Scientist: The target is an ATPase from Chitinophagaceae, possibly just one domain of it, and the binder is a 72-residue minibinder. Here are the two chains.

Target sequence: MKHNTQLKIALGVASVHTETSMWRYKAPKGEQGTQIDLLIDRQDLCINICEMKFSIDEFVISKSYATELENKLKVFRSNTGTRKTIFLTMVTTYGVKSIKNYPGLIQQEVKMDALFK

Starting binder sequence: SIEEARRALAREAYEVAIAAVRSGNERLEREFKPVMTDLLRSLLSDLSPEEDRRRRERIARRLESILRRARA

Here is the predicted structure of the unmutated complex.
Amino acid sequence: MKHNTQLKIALGVASVHTETSMWRYKAPKGEQGTQIDLLIDRQDLCINICEMKFSIDEFVISKSYATELENKLKVFRSNTGTRKTIFLTMVTTYGVKSIKNYPGLIQQEVKMDALFK
Amino acid sequence: SIEEARRALAREAYEVAIAAVRSGNERLEREFKPVMTDLLRSLLSDLSPEEDRRRRERIARRLESILRRARA
Repeated sequence: MKHNTQLKIALGVASVHTETSMWRYKAPKGEQGTQIDLLIDRQDLCINICEMKFSIDEFVISKSYATELENKLKVFRSNTGTRKTIFLTMVTTYGVKSIKNYPGLIQQEVKMDALFK
Repeated sequence: SIEEARRALAREAYEVAIAAVRSGNERLEREFKPVMTDLLRSLLSDLSPEEDRRRRERIARRLESILRRARA
């Protein structure tokens, strides 16, 4: 039985066939690798790339972290060659502070209370 | 059900971690971040029952270690 049902409900894809996995890119020597915490590969030609962050308050995205996320998306696209639409999805305790400041980067968010229902 | 129990335990671990950081030591947030992230990954991953149990036990030991040091 899949343990991600609450996540799919929160994302509105409960009726969509999905496959979940982790994704890791091992960079050549001298370059930094990257990892995706949870990848939801959907049959409606979309992919949710989920980033999970613990915080006791709303999570603040620093400029450097935003750059890291942009790089992660670039590496993912170039290494997979996917033509699917990618939704960067933040999974945080209480949400992302001022998430509306990141509309081109962050497509969705899920708070912990939605997962613990 | 087993799934409901897993979610309840994860929620409790989160509440304990949040309370610990808020009650005294905001530096603890840095220590809890990797452990709580692993807990969430474990909750959302499709693991065998044996792998799930082993991972939960490792996470519990890590959480207990952090809480023990916070009292010192």

How does the starting design sit?

Colleague: Its first two helices do the work, and nothing after the binder's L44 touches the target. On helix 1, the binder's Y14 packs on the target's F54, M112 and F116, and I18 packs on the target's F54, I56 and Y94. R6, R7, R11 and R22 add hydrogen bonds, mostly to the target's backbone. On helix 2, F32 and M36 pack on the target's F54, L40 on its M52 and M112, and L44 on its N4, L7 and L38. R41 forms a salt bridge with the target's D37. One caution covers everything here: the structures and the outcomes are all computed, and none has been measured.

Scientist: Start with helix 1. Is binding to the target higher or lower after R6→Y and I18→L together?

Colleague: Lower, by prediction, so the parent sequence stays as it is. The binder's R6 hydrogen-bonds to and packs on the target's H3, while I18 packs on the target's F54, I56 and Y94. With both substitutions the model can't place the binder reliably, so the new contacts can't be read. The old ones don't explain the drop, and nothing separates the two changes.

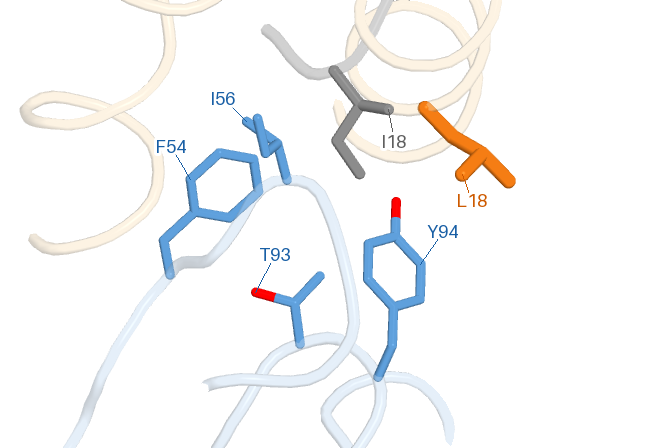
Close-up of I18→L, with the old side chain in gray, the new one in orange and the target's F54, I56, T93 and Y94 in blue. The close-ups each come from a single predicted structure, whose polar contacts are dashed; only those that persist from model to model count as bonds in the text.

Scientist: Next, N25→S in the loop between the helices, with M36→L on helix 2. Is that pair likely to hurt the interaction?

Colleague: No, the prediction is that it helps, so S25 and L36 both join the parent sequence. Residue 25 has no steady target contact before or after. M36 packs only on the target's F54, whereas L36 reaches the target's M52, F54 and M112. The fuller greasy contact may be part of the gain, though the pair is never split. The whole binder also shifts: Y14 now hydrogen-bonds to the target's Y94, while R6, R7 and R11 lose their hydrogen bonds.

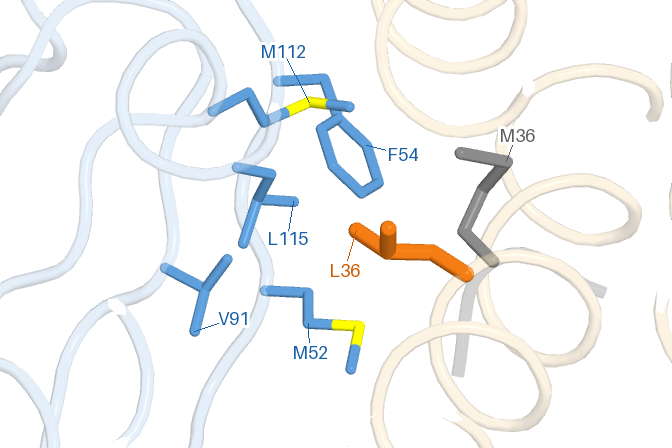
Close-up of M36→L, the old binder laid onto the new pose, with the target's M52, F54, V91, M112 and L115.

Scientist: Should Y14→N and L40→W go into the affinity-maturation round?

Colleague: No; together they are predicted to undermine binding badly, and the parent sequence is unchanged. In the new pose the binder's Y14 packs on the target's T93, Y94, M112 and F116 and hydrogen-bonds to Y94. L40 packs on the target's L7, L38 and L115. The double variant has no dependable modelled position. One plausible reason is that asparagine is too small and polar to replace an aromatic ring at 14, but the tryptophan could equally be at fault.

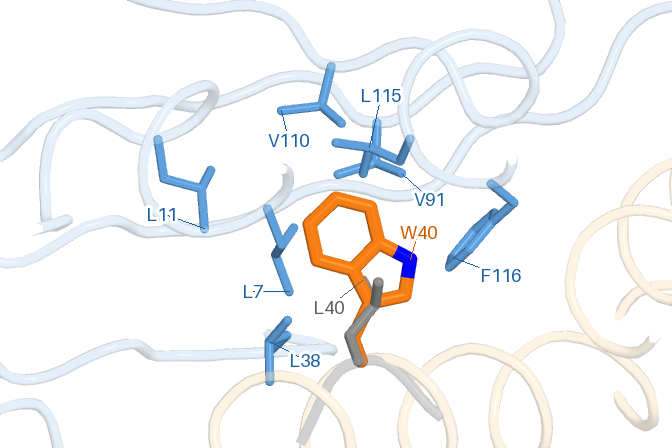
Close-up of L40→W with the target's L7, L11, L38, V91, V110, L115 and F116.

Scientist: Suppose the parent sequence acquires A17→Y on helix 1 and R41→L on helix 2. Which way does binding move?

Colleague: Downward, most likely, and a long way. The binder's A17 packs on the target's M112. R41 packs on the target's T20 and L38 and hydrogen-bonds to T20, including its backbone. Leucine can't make those side-chain hydrogen bonds, which may matter, but tyrosine is also a big addition at 17. The model gives no trustworthy placement to settle it, so both residues stay as they are.

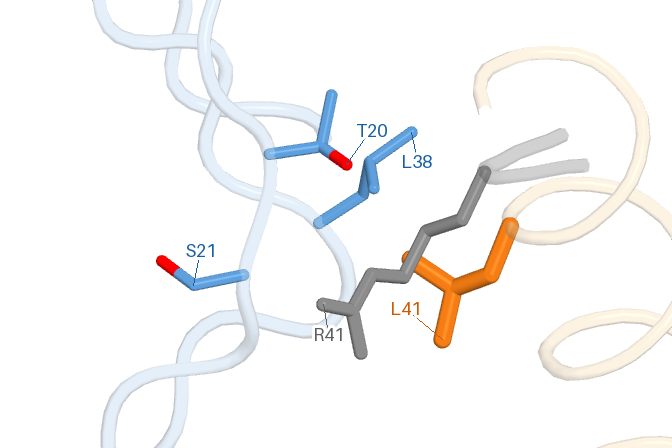
Close-up of R41→L with the target's T20, S21 and L38.

Scientist: Does the variant with R7→Y and L40→E represent an improvement?

Colleague: No, a regression, and the computed loss is large. The binder's R7 packs on the target's F116, and L40 sits against the target's L7, L38 and L115. Glutamate would put a negative charge among those greasy residues, a likely source of trouble. R7→Y may contribute too, since the changes come together and the variant's pose is unreliable. The parent sequence keeps R7 and L40.

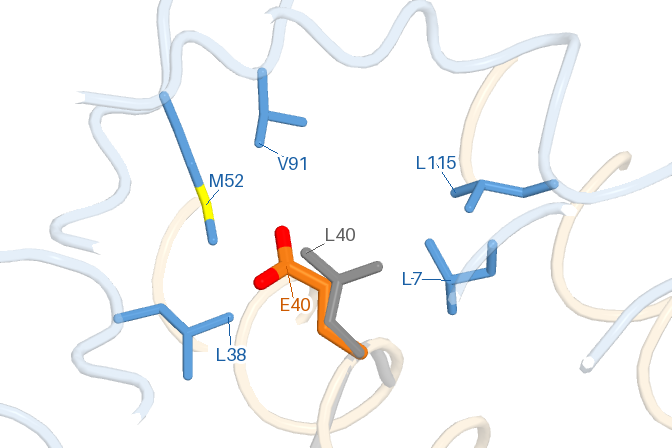
Close-up of L40→E, the variant laid onto the earlier design's pose, with the target's L7, L38, M52, V91 and L115.

Scientist: Quick one: do E3→H and L40→D make the binder bind better?

Colleague: No, it's predicted to bind far worse. The binder's E3 only grazes the target's H3 and N4, so there is little contact to lose there. L40 has much more at stake, with its packing on the target's L7, L38 and L115. Aspartate is short and charged, a poor match for that surface, though the pairing leaves the blame formally open. No contacts can be read for the variant, and the parent sequence stands.

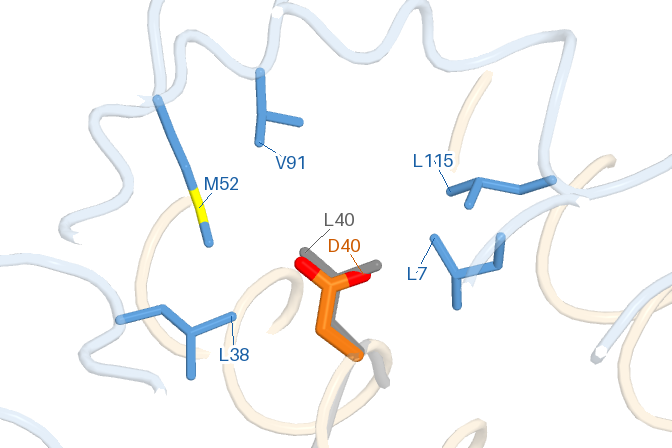
Close-up of L40→D, the variant laid onto the earlier design's pose, with the target's L7, L38, M52, V91 and L115.

Scientist: Now a single substitution, F32→W on helix 2. Is binding higher or lower?

Colleague: Lower, and by a wide margin in the prediction. Both the binder's F32 and its replacement W32 pack on the target's F54, so the direct contact survives. Around it, A17 trades the target's M112 for F54, L40 gains M52, A10 loses L115 and V21 loses S55. Tryptophan's extra size may disturb the fit, but these modest changes don't account for so large a drop. F32 stays in the parent sequence.

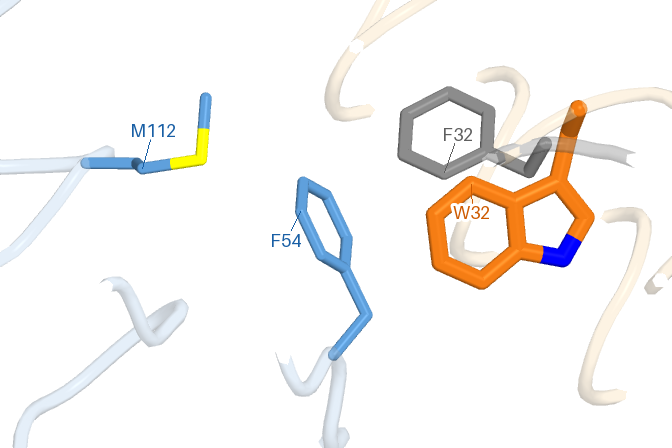
Close-up of F32→W with the target's F54 and M112.

Scientist: Is R6→H with K33→F likely to hurt the interaction?

Colleague: Yes, it likely hurts it severely, according to the model. The binder's R6 has no steady contact in this parent sequence. K33 is busy: it forms a salt bridge with the target's D37, hydrogen-bonds to the backbone of M52 and packs on M52 and F54, despite sitting near the like-charged K53. Phenylalanine can't form that salt bridge, a reasonable suspect, although R6→H isn't ruled out. The new pose isn't dependable, and neither substitution is kept.

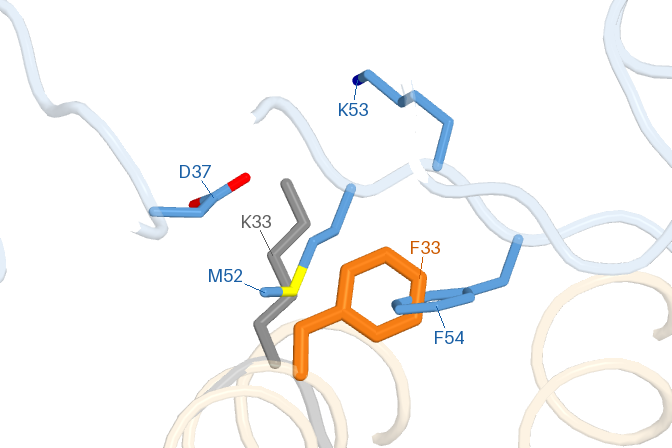
Close-up of K33→F, the variant laid onto the earlier design's pose, with the target's D37, M52, K53 and F54.

Scientist: Should Y14→R and F32→K go into the next affinity-maturation round?

Colleague: No; the pair seems to undermine binding heavily in the predictions. The binder's Y14 packs on the target's T93, Y94, M112 and F116 and hydrogen-bonds to Y94, while F32 packs on the target's F54. Both substitutions swap an aromatic ring for a flexible, positively charged chain, which probably suits these contacts poorly. Their effects can't be separated, and the variant has no settled pose. The parent sequence keeps both rings.

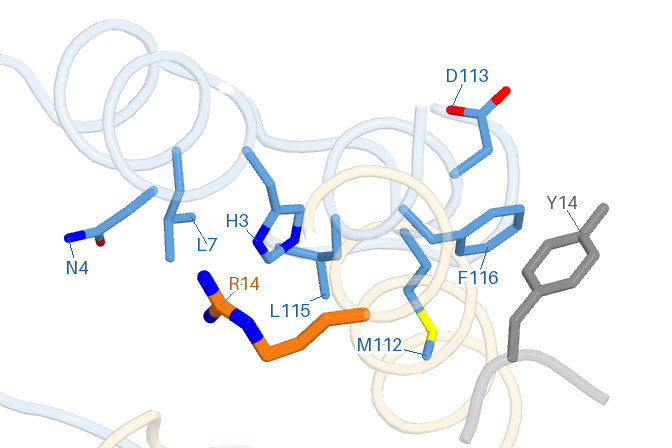
Close-up of Y14→R, the variant laid onto the earlier design's pose, with the target's H3, N4, L7, M112, D113, L115 and F116.

Scientist: Suppose the parent sequence takes on K33→D and L40→F, both on helix 2. Which direction does binding move?

Colleague: Probably nowhere; the prediction stays flat, and the pair isn't adopted. The pose shifts and the contacts are exchanged. K33's salt bridge with the target's D37 gives way to one between D33 and the target's K53, with a hydrogen bond to the backbone of F54. F40 loses the target's L7 but keeps L38 and L115, and adds M52, V91 and M112. Y14 loses its hydrogen bond to the target's Y94. Gains and losses may roughly cancel, with the opposite charge at 33 finding its own partner.

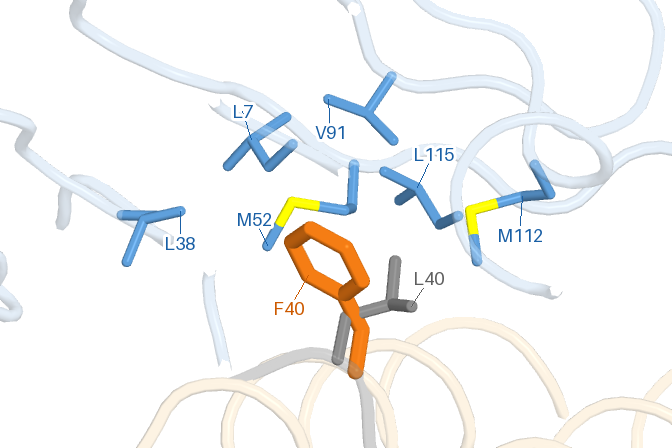
Close-up of L40→F, the old binder laid onto the new pose, with the target's L7, L38, M52, V91, M112 and L115.

Scientist: Does the variant with R6→Q and Y14→F represent an improvement?

Colleague: No, a regression, and a large one by computation. The binder's R6 has no steady target contact. Y14 packs on the target's T93, Y94, M112 and F116, and its hydroxyl takes part in a hydrogen bond with Y94. Phenylalanine keeps the ring but can't make that bond, which may cost something. The size of the loss remains unexplained, the pose is uncertain, and the two changes aren't separated. R6 and Y14 remain.

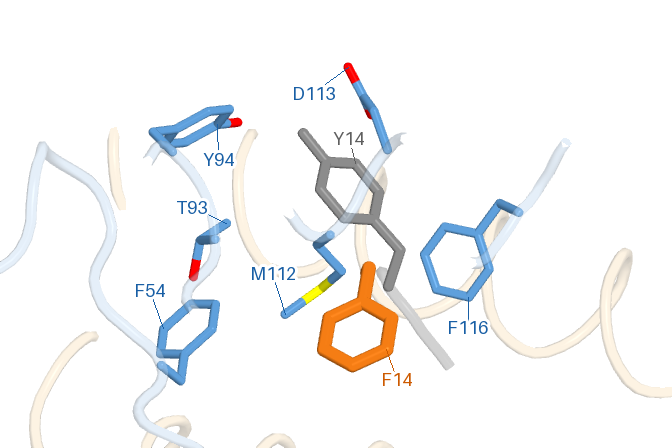
Close-up of Y14→F with the target's F54, T93, Y94, M112, D113 and F116.

Scientist: And L40→M by itself: does it make the binder bind better?

Colleague: No, the model has it binding far worse, so L40 stays. This time there is a single change to judge. L40's contacts with the target's L7, L38 and L115 all disappear, and M40 packs on M52, V91 and M112 instead. The binder shifts, and Y14 loses both its packing and its hydrogen bond with the target's Y94. R7 and R11 regain backbone hydrogen bonds, evidently without rescuing it. Losing L38 and L115, which F40 keeps in the previous pairing at this position, may be what hurts.

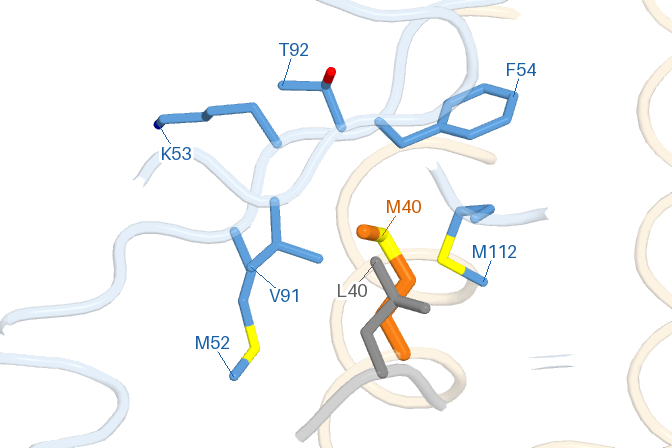
Close-up of L40→M, the old binder laid onto the new pose, with the target's M52, K53, F54, V91, T92 and M112.

Scientist: Is binding higher or lower after I18→V and L43→F?

Colleague: Neither; it's essentially the same in the prediction, and the parent sequence carries on without them. The binder's residue 18 brushes lightly against the target's T93 and Y94 with either side chain. Residue 43 packs on the target's L7 both before and after, and F43's own backbone gains a hydrogen bond to the target's N4. The flat result probably reflects how little the greasy contacts change.

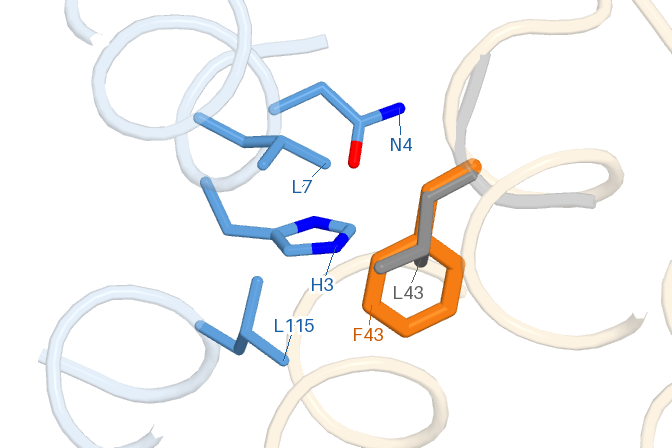
Close-up of L43→F with the target's H3, N4, L7 and L115.

Scientist: Back on helix 1, are R11→D and A13→V likely to hurt the interaction?

Colleague: Yes, the prediction is serious harm. The binder's R11 packs on the target's F116, but D11 finds no steady contact. Residue 13 touches the target's M112 only lightly, before and after. Nearby, R7 loses F116, A10 loses L115 and Y14 loses its hydrogen bond to the target's Y94, while L39 gains F116. Aspartate's shorter side chain may explain the lost packing at 11, but valine's share is unknown. Neither is carried forward.

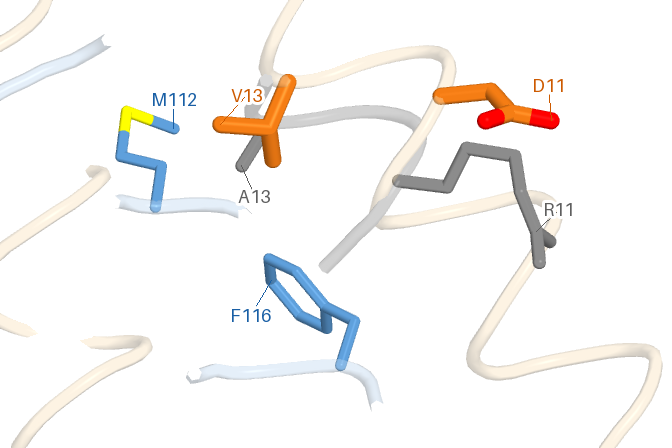
Close-up of R11→D and A13→V with the target's M112 and F116.

Scientist: Should R11→L and K33→R go into the affinity-maturation round?

Colleague: No; binding is predicted to fall far below the parent sequence. The binder's R11 packs on the target's F116. K33 bridges to the target's D37, hydrogen-bonds to the backbone of M52 and packs on M52 and F54. Arginine keeps the positive charge at 33, so charge alone doesn't explain the result. With no reliable pose and two changes at once, the contacts offer no clear reason. R11 and K33 stay.

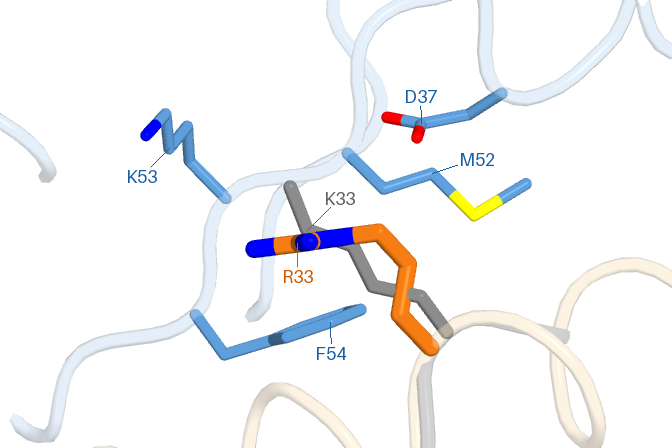
Close-up of K33→R, the variant laid onto the earlier design's pose, with the target's D37, M52, K53 and F54.

Scientist: Suppose the parent sequence acquires V21→A and E29→D, one on each helix. Where does binding go?

Colleague: Upward, most likely, so A21 and D29 join S25 and L36 in the parent sequence. The contacts don't explain it. V21 packs on the target's F54, S55 and I56, and A21 keeps only S55. Residue 29 has no steady contact either way. Y14 also loses its hydrogen bond to the target's Y94, and L40 loses L115. Perhaps the smaller alanine relieves some crowding, but the contacts don't show that, and the two changes are never tested apart.

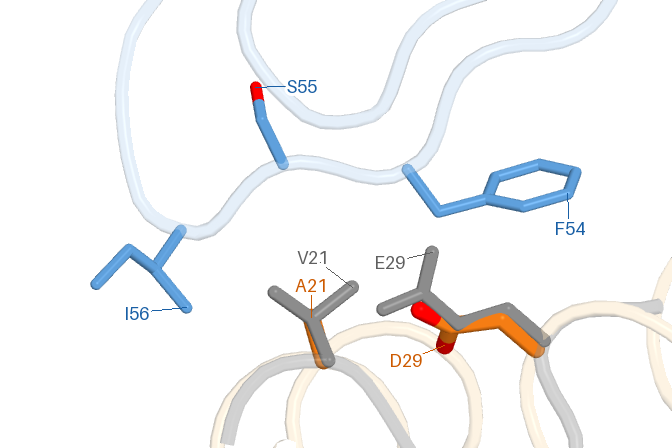
Close-up of V21→A and E29→D with the target's F54, S55 and I56.

Scientist: With that new parent sequence, does L44→Y, near the end of helix 2, represent an improvement?

Colleague: No, a regression, with a large predicted loss. The binder's L44 packs on the target's L7, K8 and I40. Tyrosine is bulkier and carries a polar hydroxyl, so it may simply not fit where leucine does. Its pose is too uncertain to show where the ring goes. This is a lone substitution, so the penalty belongs to it, and L44 stays.

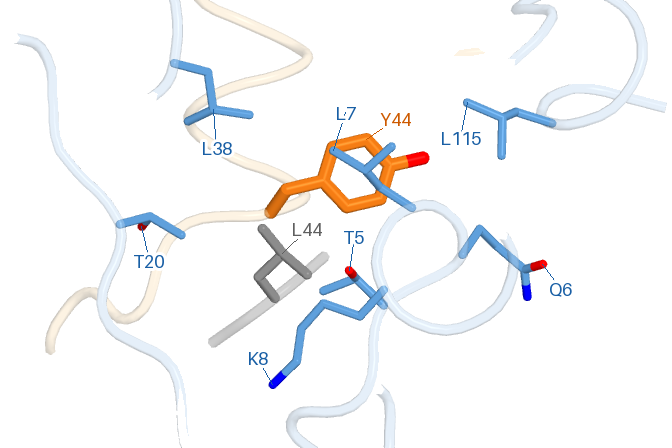
Close-up of L44→Y with the target's T5, Q6, L7, K8, T20, L38 and L115.

Scientist: Y14→F again, but alone and in the current parent sequence. Does it make the binder bind better?

Colleague: Yes, predicted binding goes up, and F14 joins the parent sequence. The binder's Y14 packs on the target's T93, Y94, M112 and F116, but no longer hydrogen-bonds to Y94. F14 keeps all four packing contacts and adds D113. Dropping a hydroxyl that has no hydrogen bond to the target may suit this mostly greasy, aromatic spot. The earlier failure came with R6→Q and in a different parent sequence, so it doesn't contradict this.

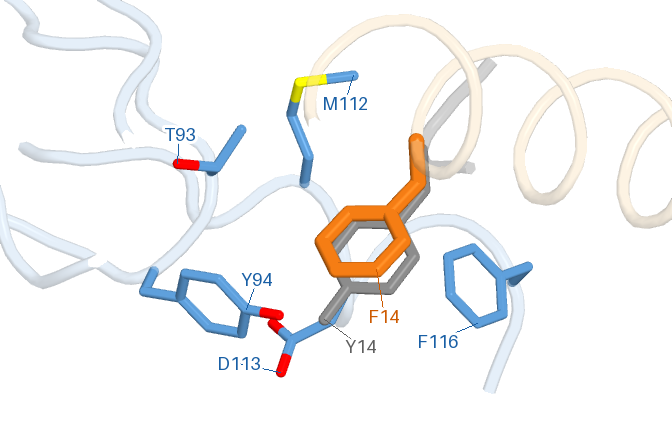
Close-up of Y14→F with the target's T93, Y94, M112, D113 and F116.

Scientist: And L40→E, also alone this time. Is binding higher or lower?

Colleague: Lower, and very much so in the prediction. The binder's L40 now packs on the target's L7, L38 and V91, all greasy. A negative charge there is probably costly, and here no partner substitution shares the blame. The variant can't be placed with confidence, so the parent sequence keeps L40.

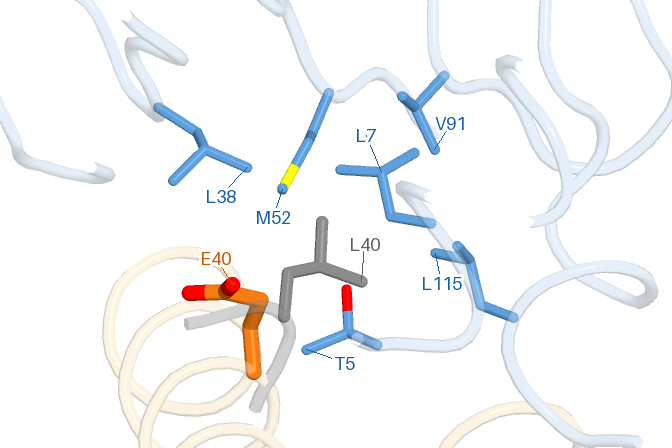
Close-up of L40→E with the target's T5, L7, L38, M52, V91 and L115.

Scientist: So which design comes out best overall?

Colleague: The one carrying N25→S, M36→L, V21→A, E29→D and Y14→F. It is predicted to bind far better than the starting design, and its modelled interface is a confident one.

Best binder sequence: SIEEARRALAREAFEVAIAAARSGSERLDREFKPVLTDLLRSLLSDLSPEEDRRRRERIARRLESILRRARA

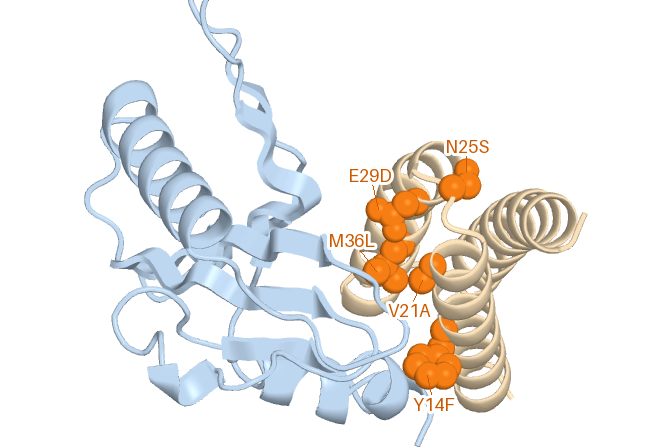
The whole final complex, with the target in pale blue, the binder in pale orange and the side chains that differ from the start as orange spheres.

Scientist: What does this target want from a binder, then?

Colleague: The predictions favor two helices presenting greasy side chains, with a few well-placed polar ones. At position 40, keep leucine against the target's L7, L38 and V91. Glutamate and methionine each fail there alone, while phenylalanine is tolerated only in company with K33→D. Keep leucine at 44 as well, since tyrosine fails alone. At 36, leucine looks good against the target's M52, F54 and M112, though it arrives together with N25→S.

On helix 1, position 14 wants an aromatic ring against the target's T93, Y94, M112 and F116. Phenylalanine beats tyrosine once the hydrogen bond to Y94 is gone. At 32, phenylalanine suits the target's F54, and even tryptophan is costly. Alanine at 21 is worth keeping, but its gain is shared with E29→D and lacks a clear contact-based reason.

Among the polar positions, lysine at 33 pairs with the target's D37, and aspartate can pair with K53 instead, at least alongside L40→F. Arginine at 41 hydrogen-bonds to the target's T20, and arginine at 11 packs on F116. Keeping both is sensible, though their replacements were only tried in pairs. Above all, avoid putting charge into the greasy patch around position 40, and don't assume that a similar-looking or larger side chain will fit.